# Fitting an antibody to a TlpA disulfide reductase

A binder at this site on a Paenibacillus TlpA disulfide reductase family protein faced a mixed chemical problem: greasy strand and loop residues lay beside a helix rich in charges. Covering the former excludes water, but burying an unpaired charge is costly.

The target sequence was: MQEGDKQYGVDGAREKPVILNFWASWCDPCQQEAPELNKLAMKYSKVLDVYGINVTSQDYKPNAERFVKKYMLTFPVLYDLKGQIFDKYNGAVFPTNVLIDKNGIISEIILGVLSAEELEKKIIALTGS

The starting antibody Fv, the first baseline, was: VH: EVQLVESGGGLVKPGGSLKLSCAASGFTFSDYDMSWVRQSPEKRLEWVAEVLPVFGVSYYPDTLTGRFTISRDNAKNTLYLEMTSLRSEDTAMYYCASLTSDTAYWGQGTLVTVSA VL: DIVMTQSPSSLAVSVGEKVTMSCRSSQSLTYGDDDYGSLAWFQQKPGQSPKMLIYWASTRDSGVPDRFTGSGSGTDFTLTISSVQAEDLAVYYCKQDLNGYTFGGGTKLEIK

Predicted starting complex, target first:
Amino acid sequence: MQEGDKQYGVDGAREKPVILNFWASWCDPCQQEAPELNKLAMKYSKVLDVYGINVTSQDYKPNAERFVKKYMLTFPVLYDLKGQIFDKYNGAVFPTNVLIDKNGIISEIILGVLSAEELEKKIIALTGS
Amino acid sequence: EVQLVESGGGLVKPGGSLKLSCAASGFTFSDYDMSWVRQSPEKRLEWVAEVLPVFGVSYYPDTLTGRFTISRDNAKNTLYLEMTSLRSEDTAMYYCASLTSDTAYWGQGTLVTVSA
Amino acid sequence: DIVMTQSPSSLAVSVGEKVTMSCRSSQSLTYGDDDYGSLAWFQQKPGQSPKMLIYWASTRDSGVPDRFTGSGSGTDFTLTISSVQAEDLAVYYCKQDLNGYTFGGGTKLEIK
């Protein structure tokens, strides 16, 4: 990737908190997490934004696209072609979930998969639900 | 009924600048990657830039010299391409597009002519 | 970047004839036996924007007639039109999307 000033960021204040879900299609815990994260993203859609970020630099894009179709993901999926977003959040393992409050401040970085119950508790704390 | 409508093309002298716009409708713009693809007078297609829906992340091919900047305004459903230091080889039809491996939406294009 | 090379650059055929055109990539667009390939075919009729015909090397896009067939793997891919119709007059492009996007130089199909 060449040229220009690269601005990798999330705007400061937002209307809703955000979860950034970093994943790869070959990652078994990511496969385990996907259906539960999808259910929670739908359940909390009025108070939470979820972005599934495929770290495409460590994946194969057609396999990632098949993953999205297999699990019928309803939240936006972004393809981090050069790994720049993952690197910005100091990513090292899959899955990684970055929880960001509505002021744009990282409230937690979760390494690895949580149970649906534990993830829901974190969503409730993040959103004030 | 996806519509992508480009504007801002025209005749410009070498070394000049232009800013292209693309108005999008018929889909949730803020969910989609957006790209510019240009087509030379010789009909060669070249991907010029891509911008993700969020994070301000953009990609450019290695072959460009960094004279182009892609941006988007999700509140206005509008994609932009700022071009500077224009050269005669930048003469092309510039298409606004949303491309994935299994979907493609294209605008009608806006013509940019760089000529002394 | 991955270079895409198409051949022939142009050809002319009569309605009803079979047409085959080729697209080669500088790197494999498939990994392993089960891979579809990161290759699409586009049709551009005179005065129009490109339209996707085939994705994942061999899957027809919605509404595309079954006379259009994509095939191939690795670095070698083919678009076949089994019985050319007058409305198939166009330039045909292949595109890879494994790493960025690059297009082939196009094959111009003319109808005699």

Numbering runs sequentially along each chain, and binder residues are labelled VH or VL. Structures were computed, as was every verdict on whether binding rose, fell or held; nothing was measured.

## The light-chain loops and target Y60

The first mutant combined VH D102S, VL T30L and VL L98Y. VH D102 had formed a salt bridge with target K69, while VL L98 lay against target Y60 and VL T30 grazed it. The modelled interaction got weaker, and no reliable pose emerged. Losing the charge pair may have contributed.

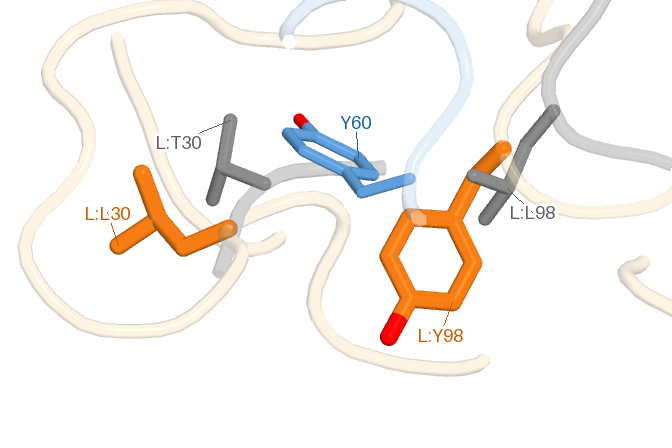
VL L98Y and T30L near target Y60, with old side chains gray, new ones orange and target residues blue. Dashes in these pictures mark polar contacts in a single prediction; the text goes by what most predictions agree on, which may be fewer bonds.

Next came VH P53E, VL L29G and VL Y31D. The proline had touched target L78; VL L29 had hydrogen-bonded through its backbone to target Y60, which VL Y31 also contacted. The modelled interaction became much weaker, with no dependable pose. Replacing two nonpolar contacts with carboxylates was a plausible cause.

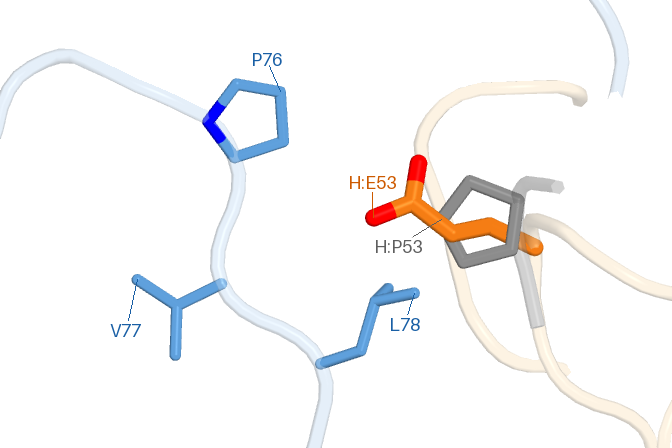
VH P53E beside target P76, V77 and L78.

VH G56T, VL D97K and VL L98E changed a glycine without steady contacts, an aspartate brushing target K61 and the leucine against target Y60. A large weakening of the modelled interaction followed. The pose was uncertain, but a lysine near target K61 could have been repelled.

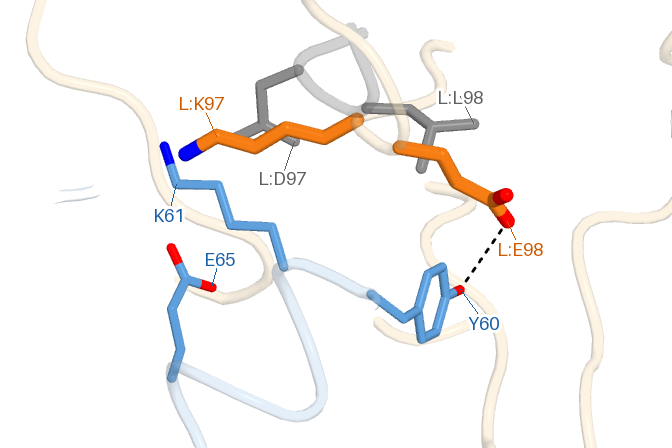
VL D97K and L98E with target Y60, K61 and E65.

## CDR-H2 and the target's strands

VH V54I lengthened a side chain resting on target Y51, and VL G32D altered a position with no lasting contact. The modelled interaction got much stronger, making this mutant the baseline. The pose shifted, with the isoleucine still on target Y51 and the aspartate still unengaged. Extra carbon may have filled the hydrophobic patch better, though neither mutation was tested alone.

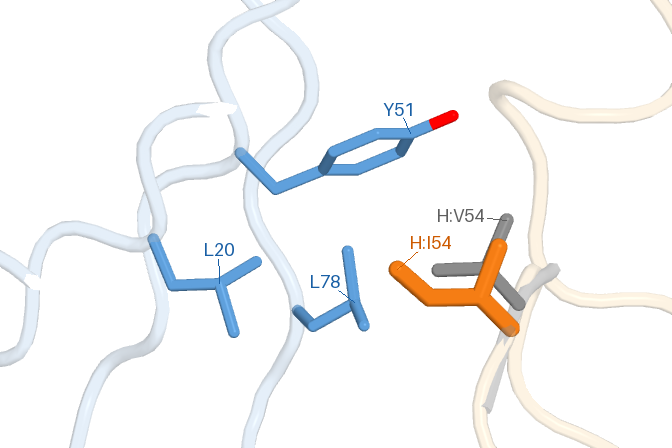
VH V54I among target L20, Y51 and L78.

Another mutant carried VH D31E, P53L and Y59F with VL D35Y. VH D31 had touched target P76, VH P53 target L78, and VH Y59 had hydrogen-bonded to the backbone of target Y79 and L81. VL D35 had no steady partner in this baseline. The modelled interaction came out far weaker, without a trustworthy pose. Removing proline might have loosened CDR-H2.

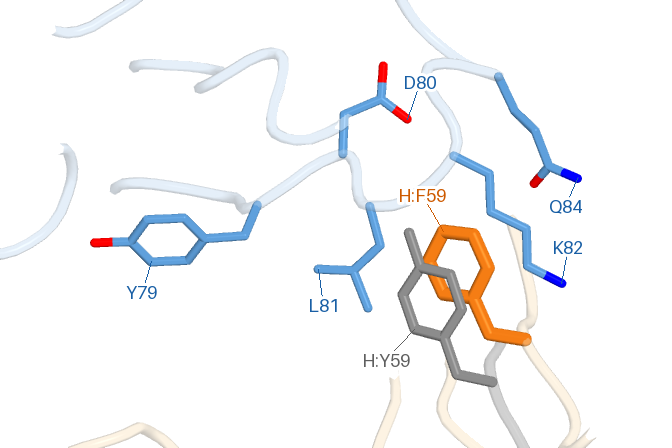
VH Y59F beside target Y79, D80, L81, K82 and Q84.

VH Y59F, removing the same hydrogen-bonding hydroxyl, was then combined with VH L52E, VL Y31K and VL L39P. VH L52 had contacted target L78, VL Y31 target Y60 and N63, and VL L39 nothing consistently. The modelled interaction strengthened, and all four mutations entered the baseline.

In a shifted pose, VH F59 lay along target D80, L81, K82 and Q84, VH E52 stayed on target L78, and VL K31 touched target W26 and Y60. VH D33 gained a salt bridge to target K61, and VH I54 reached target P76 and V77, while VH D31 and P53 lost their contacts. The benefit probably came from this broader reseating.

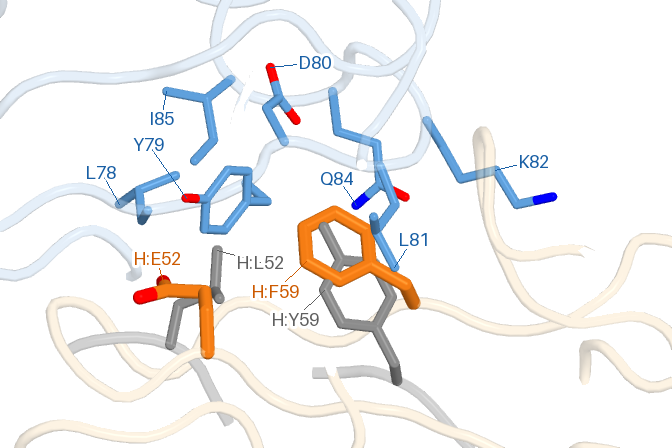
VH Y59F and L52E along target L78 to K82, Q84 and I85.

VH V57I, T100F and S101D followed. The valine had touched target Y8 and I85, the threonine had skimmed target E65, and the serine had contacted target P62 and hydrogen-bonded to E65. This left the modelled interaction much weaker and the pose unresolved. An aspartate facing target E65 would likely swap hydrogen bonding for repulsion.

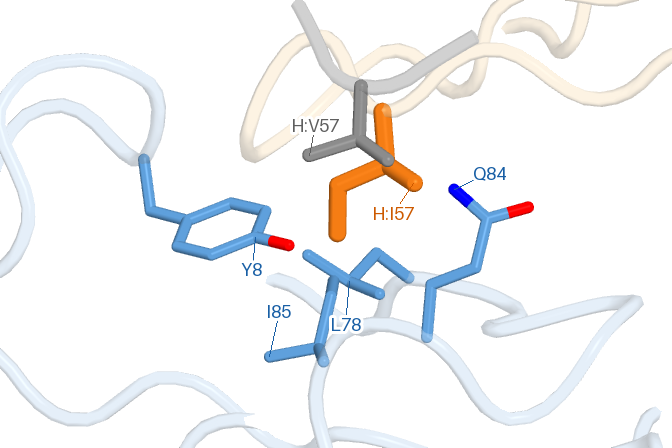
VH V57I, overlaid on the baseline pose, with target Y8, L78, Q84 and I85.

Aromatics arrived with VH V57W and VL S28Y, K31W and N99F. VH V57 had rested on target Y8 and I85, and VL K31 on target W26 and Y60. VL S28 had grazed target Y60, and VL N99 target T56 and L81. The modelled interaction weakened sharply.

VH W57 spread across target Q7, Y8, I53, L78 and I85, and VL F99 met target T56 and S57. However, VL Y28 and W31 found no steady partner, and the salt bridge from VH D33 to target K61 vanished. The added bulk may have displaced better contacts.

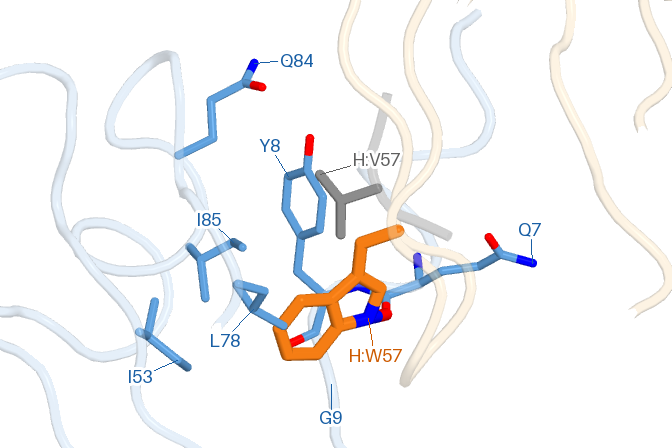
VH V57W amid target Q7, Y8, G9, I53, L78, Q84 and I85.

## Around target K61 and the hydrophobic patch

VH D33E lengthened the acid paired with target K61. With it came VL L98Y, where leucine had touched target Y60 and P62 and shared a backbone hydrogen bond with K61, and VL G100T, at an unengaged position. The modelled interaction grew stronger, and this mutant became the baseline.

VH E33 kept the salt bridge despite nearing target E65, VL Y98 retained the Y60 contact and backbone bond, and VL T100 brushed target K82. The backbones of VL L29 and S38 gained hydrogen bonds to target Y60, suggesting a snugger fit. VL L98Y had also appeared in the weaker first mutant, so context apparently mattered.

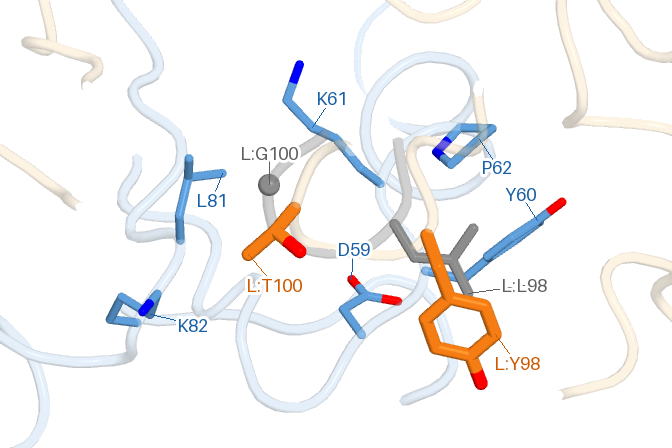
VL L98Y and G100T with target D59 to P62, L81 and K82.

The next mutant joined VH F55W and S101H to VL D35W and Y101V. VH F55 had nestled among target Y8, G9, V10, L20, Y51 and L78. VH S101 and VL Y101 had hydrogen-bonded to target E65 and K61 respectively, and VL D35 had paired with target R66. The modelled interaction was far weaker, and no pose was convincing. Crowding and lost polar partners could both have contributed.

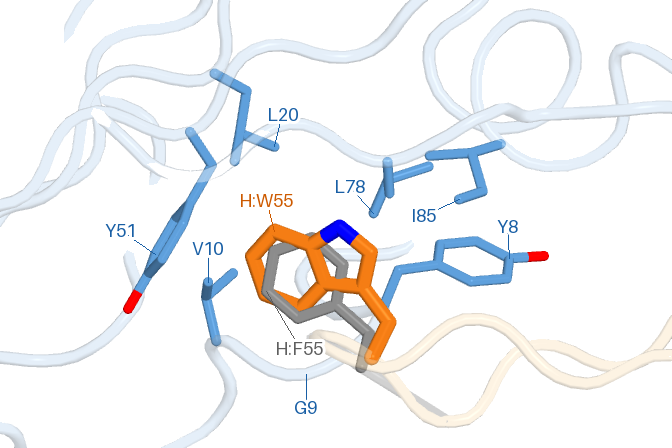
VH F55W, overlaid on the baseline pose, among target Y8, G9, V10, L20, Y51, L78 and I85.

VH I54L accompanied VL G37S, S38F and Y101R. The isoleucine had covered target Y51 and P76 to L78, and the glycine had skimmed target Y60 and P62. The serine's backbone had bonded to target Y60, and the tyrosine to target K61. Here the modelled interaction got considerably weaker. VH L54 lost target Y51, VL S37 and F38 held no steady contact, and VH D102 lost its salt bridge. VL R101 sat near target K61, probably repelling it.

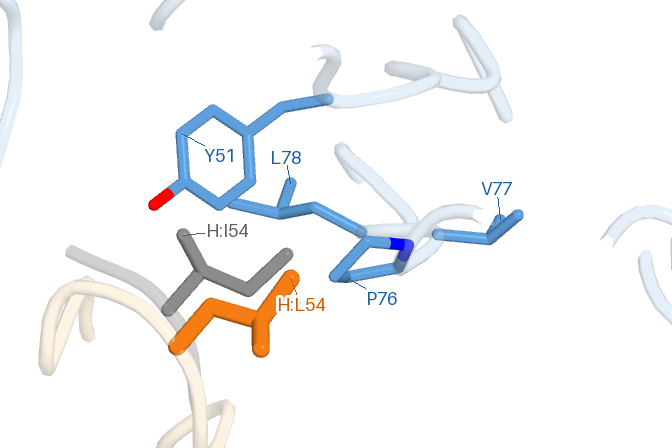
VH I54L against target Y51, P76, V77 and L78.

VH E52L and L99Q were tried with VL L29V and G37Y. VH E52 had touched target L78, VH L99 had brushed target K61, VL L29 had bonded to target Y60, and VL G37 had grazed target Y60 and P62. The result was a much weaker modelled interaction. VL Y37 reached target Y60, N63 and R66, but VL V29 disengaged, VH L52 left target L78, and VH W47 and E50 lost target L81. Possibly the new ring pushed the interface out of register.

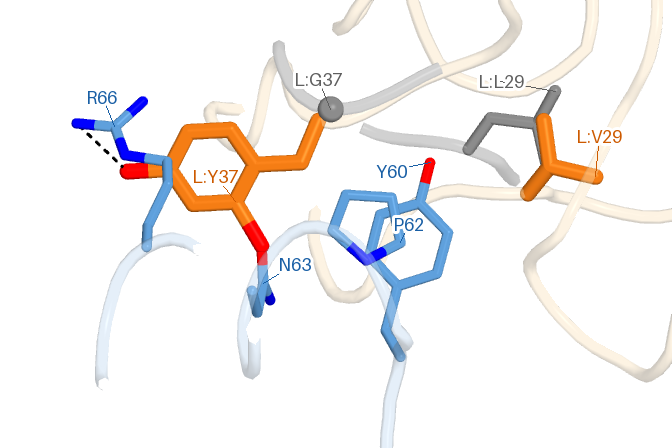
VL G37Y and L29V near target Y60, P62, N63 and R66.

VH F55H, VL Y36R and VL N99S replaced the phenylalanine in the hydrophobic patch, a tyrosine grazing target R66 and an asparagine against target T56. The modelled interaction weakened greatly, leaving no credible pose. Polar histidine may have suited the greasy patch poorly, and arginine could have repelled target R66.

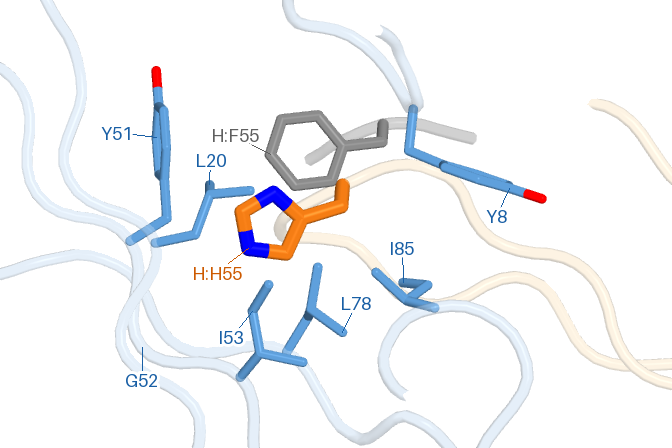
VH F55H, overlaid on the baseline pose, with target Y8, L20, Y51, G52, I53, L78 and I85.

## The rim

VH D31N, VH A104S and VL D61Y changed residues without steady target contacts. The modelled interaction stayed about the same, so the baseline was kept. The replacements also stayed clear of the target, which probably explained the tolerance despite a few new contacts elsewhere.

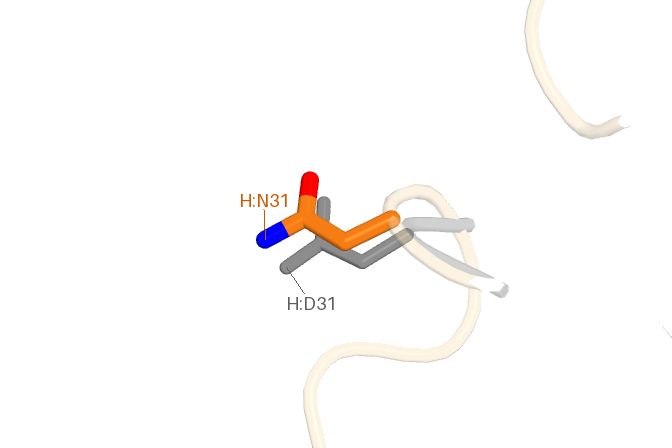
VH D31N, with no target residue close enough to draw.

## The whole interface

The best design carried VH D33E, L52E, V54I and Y59F with VL Y31K, G32D, L39P, L98Y and G100T. Its modelled interaction was far stronger than the starting design's, and its pose was confidently predicted.

Its sequence was: VH: EVQLVESGGGLVKPGGSLKLSCAASGFTFSDYEMSWVRQSPEKRLEWVAEVEPIFGVSFYPDTLTGRFTISRDNAKNTLYLEMTSLRSEDTAMYYCASLTSDTAYWGQGTLVTVSA VL: DIVMTQSPSSLAVSVGEKVTMSCRSSQSLTKDDDDYGSPAWFQQKPGQSPKMLIYWASTRDSGVPDRFTGSGSGTDFTLTISSVQAEDLAVYYCKQDYNTYTFGGGTKLEIK

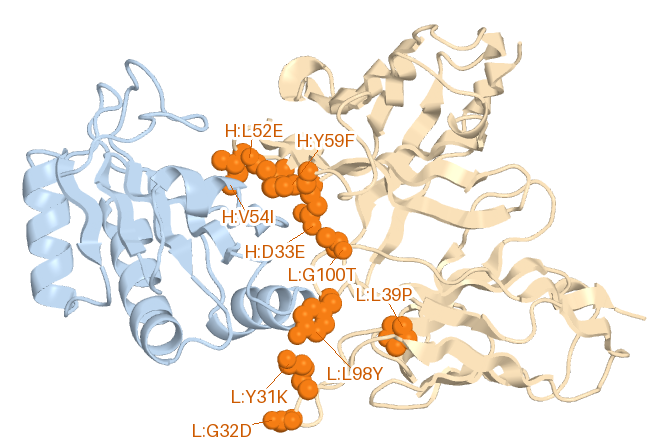
The final complex, target pale blue and binder pale orange, with side chains that differ from the start as orange spheres.

Because mutations came in groups, individual preferences remained inferences. The predictions favored hydrophobic side chains of the right shape over the target's Y51 and L78 patch, namely VH I54 and F55, with VH V57 on target I85 and VH F59 beside target L81. Around target Y60, they favored VL Y98 and backbone hydrogen bonds from VL L29 and S38.

The favored design also matched the target's charges: acids at VH 33, 62 and 102 and VL 35 met target K61, K82, K69 and R66 respectively. Small, neutral VH S101 hydrogen-bonded to target E65, and VL Y101 to target K61. The predictions argued against extra bulk at VH 55 or 57, a polar ring at VH 55, positive charge facing target K61 or R66, and an acid at VH 101.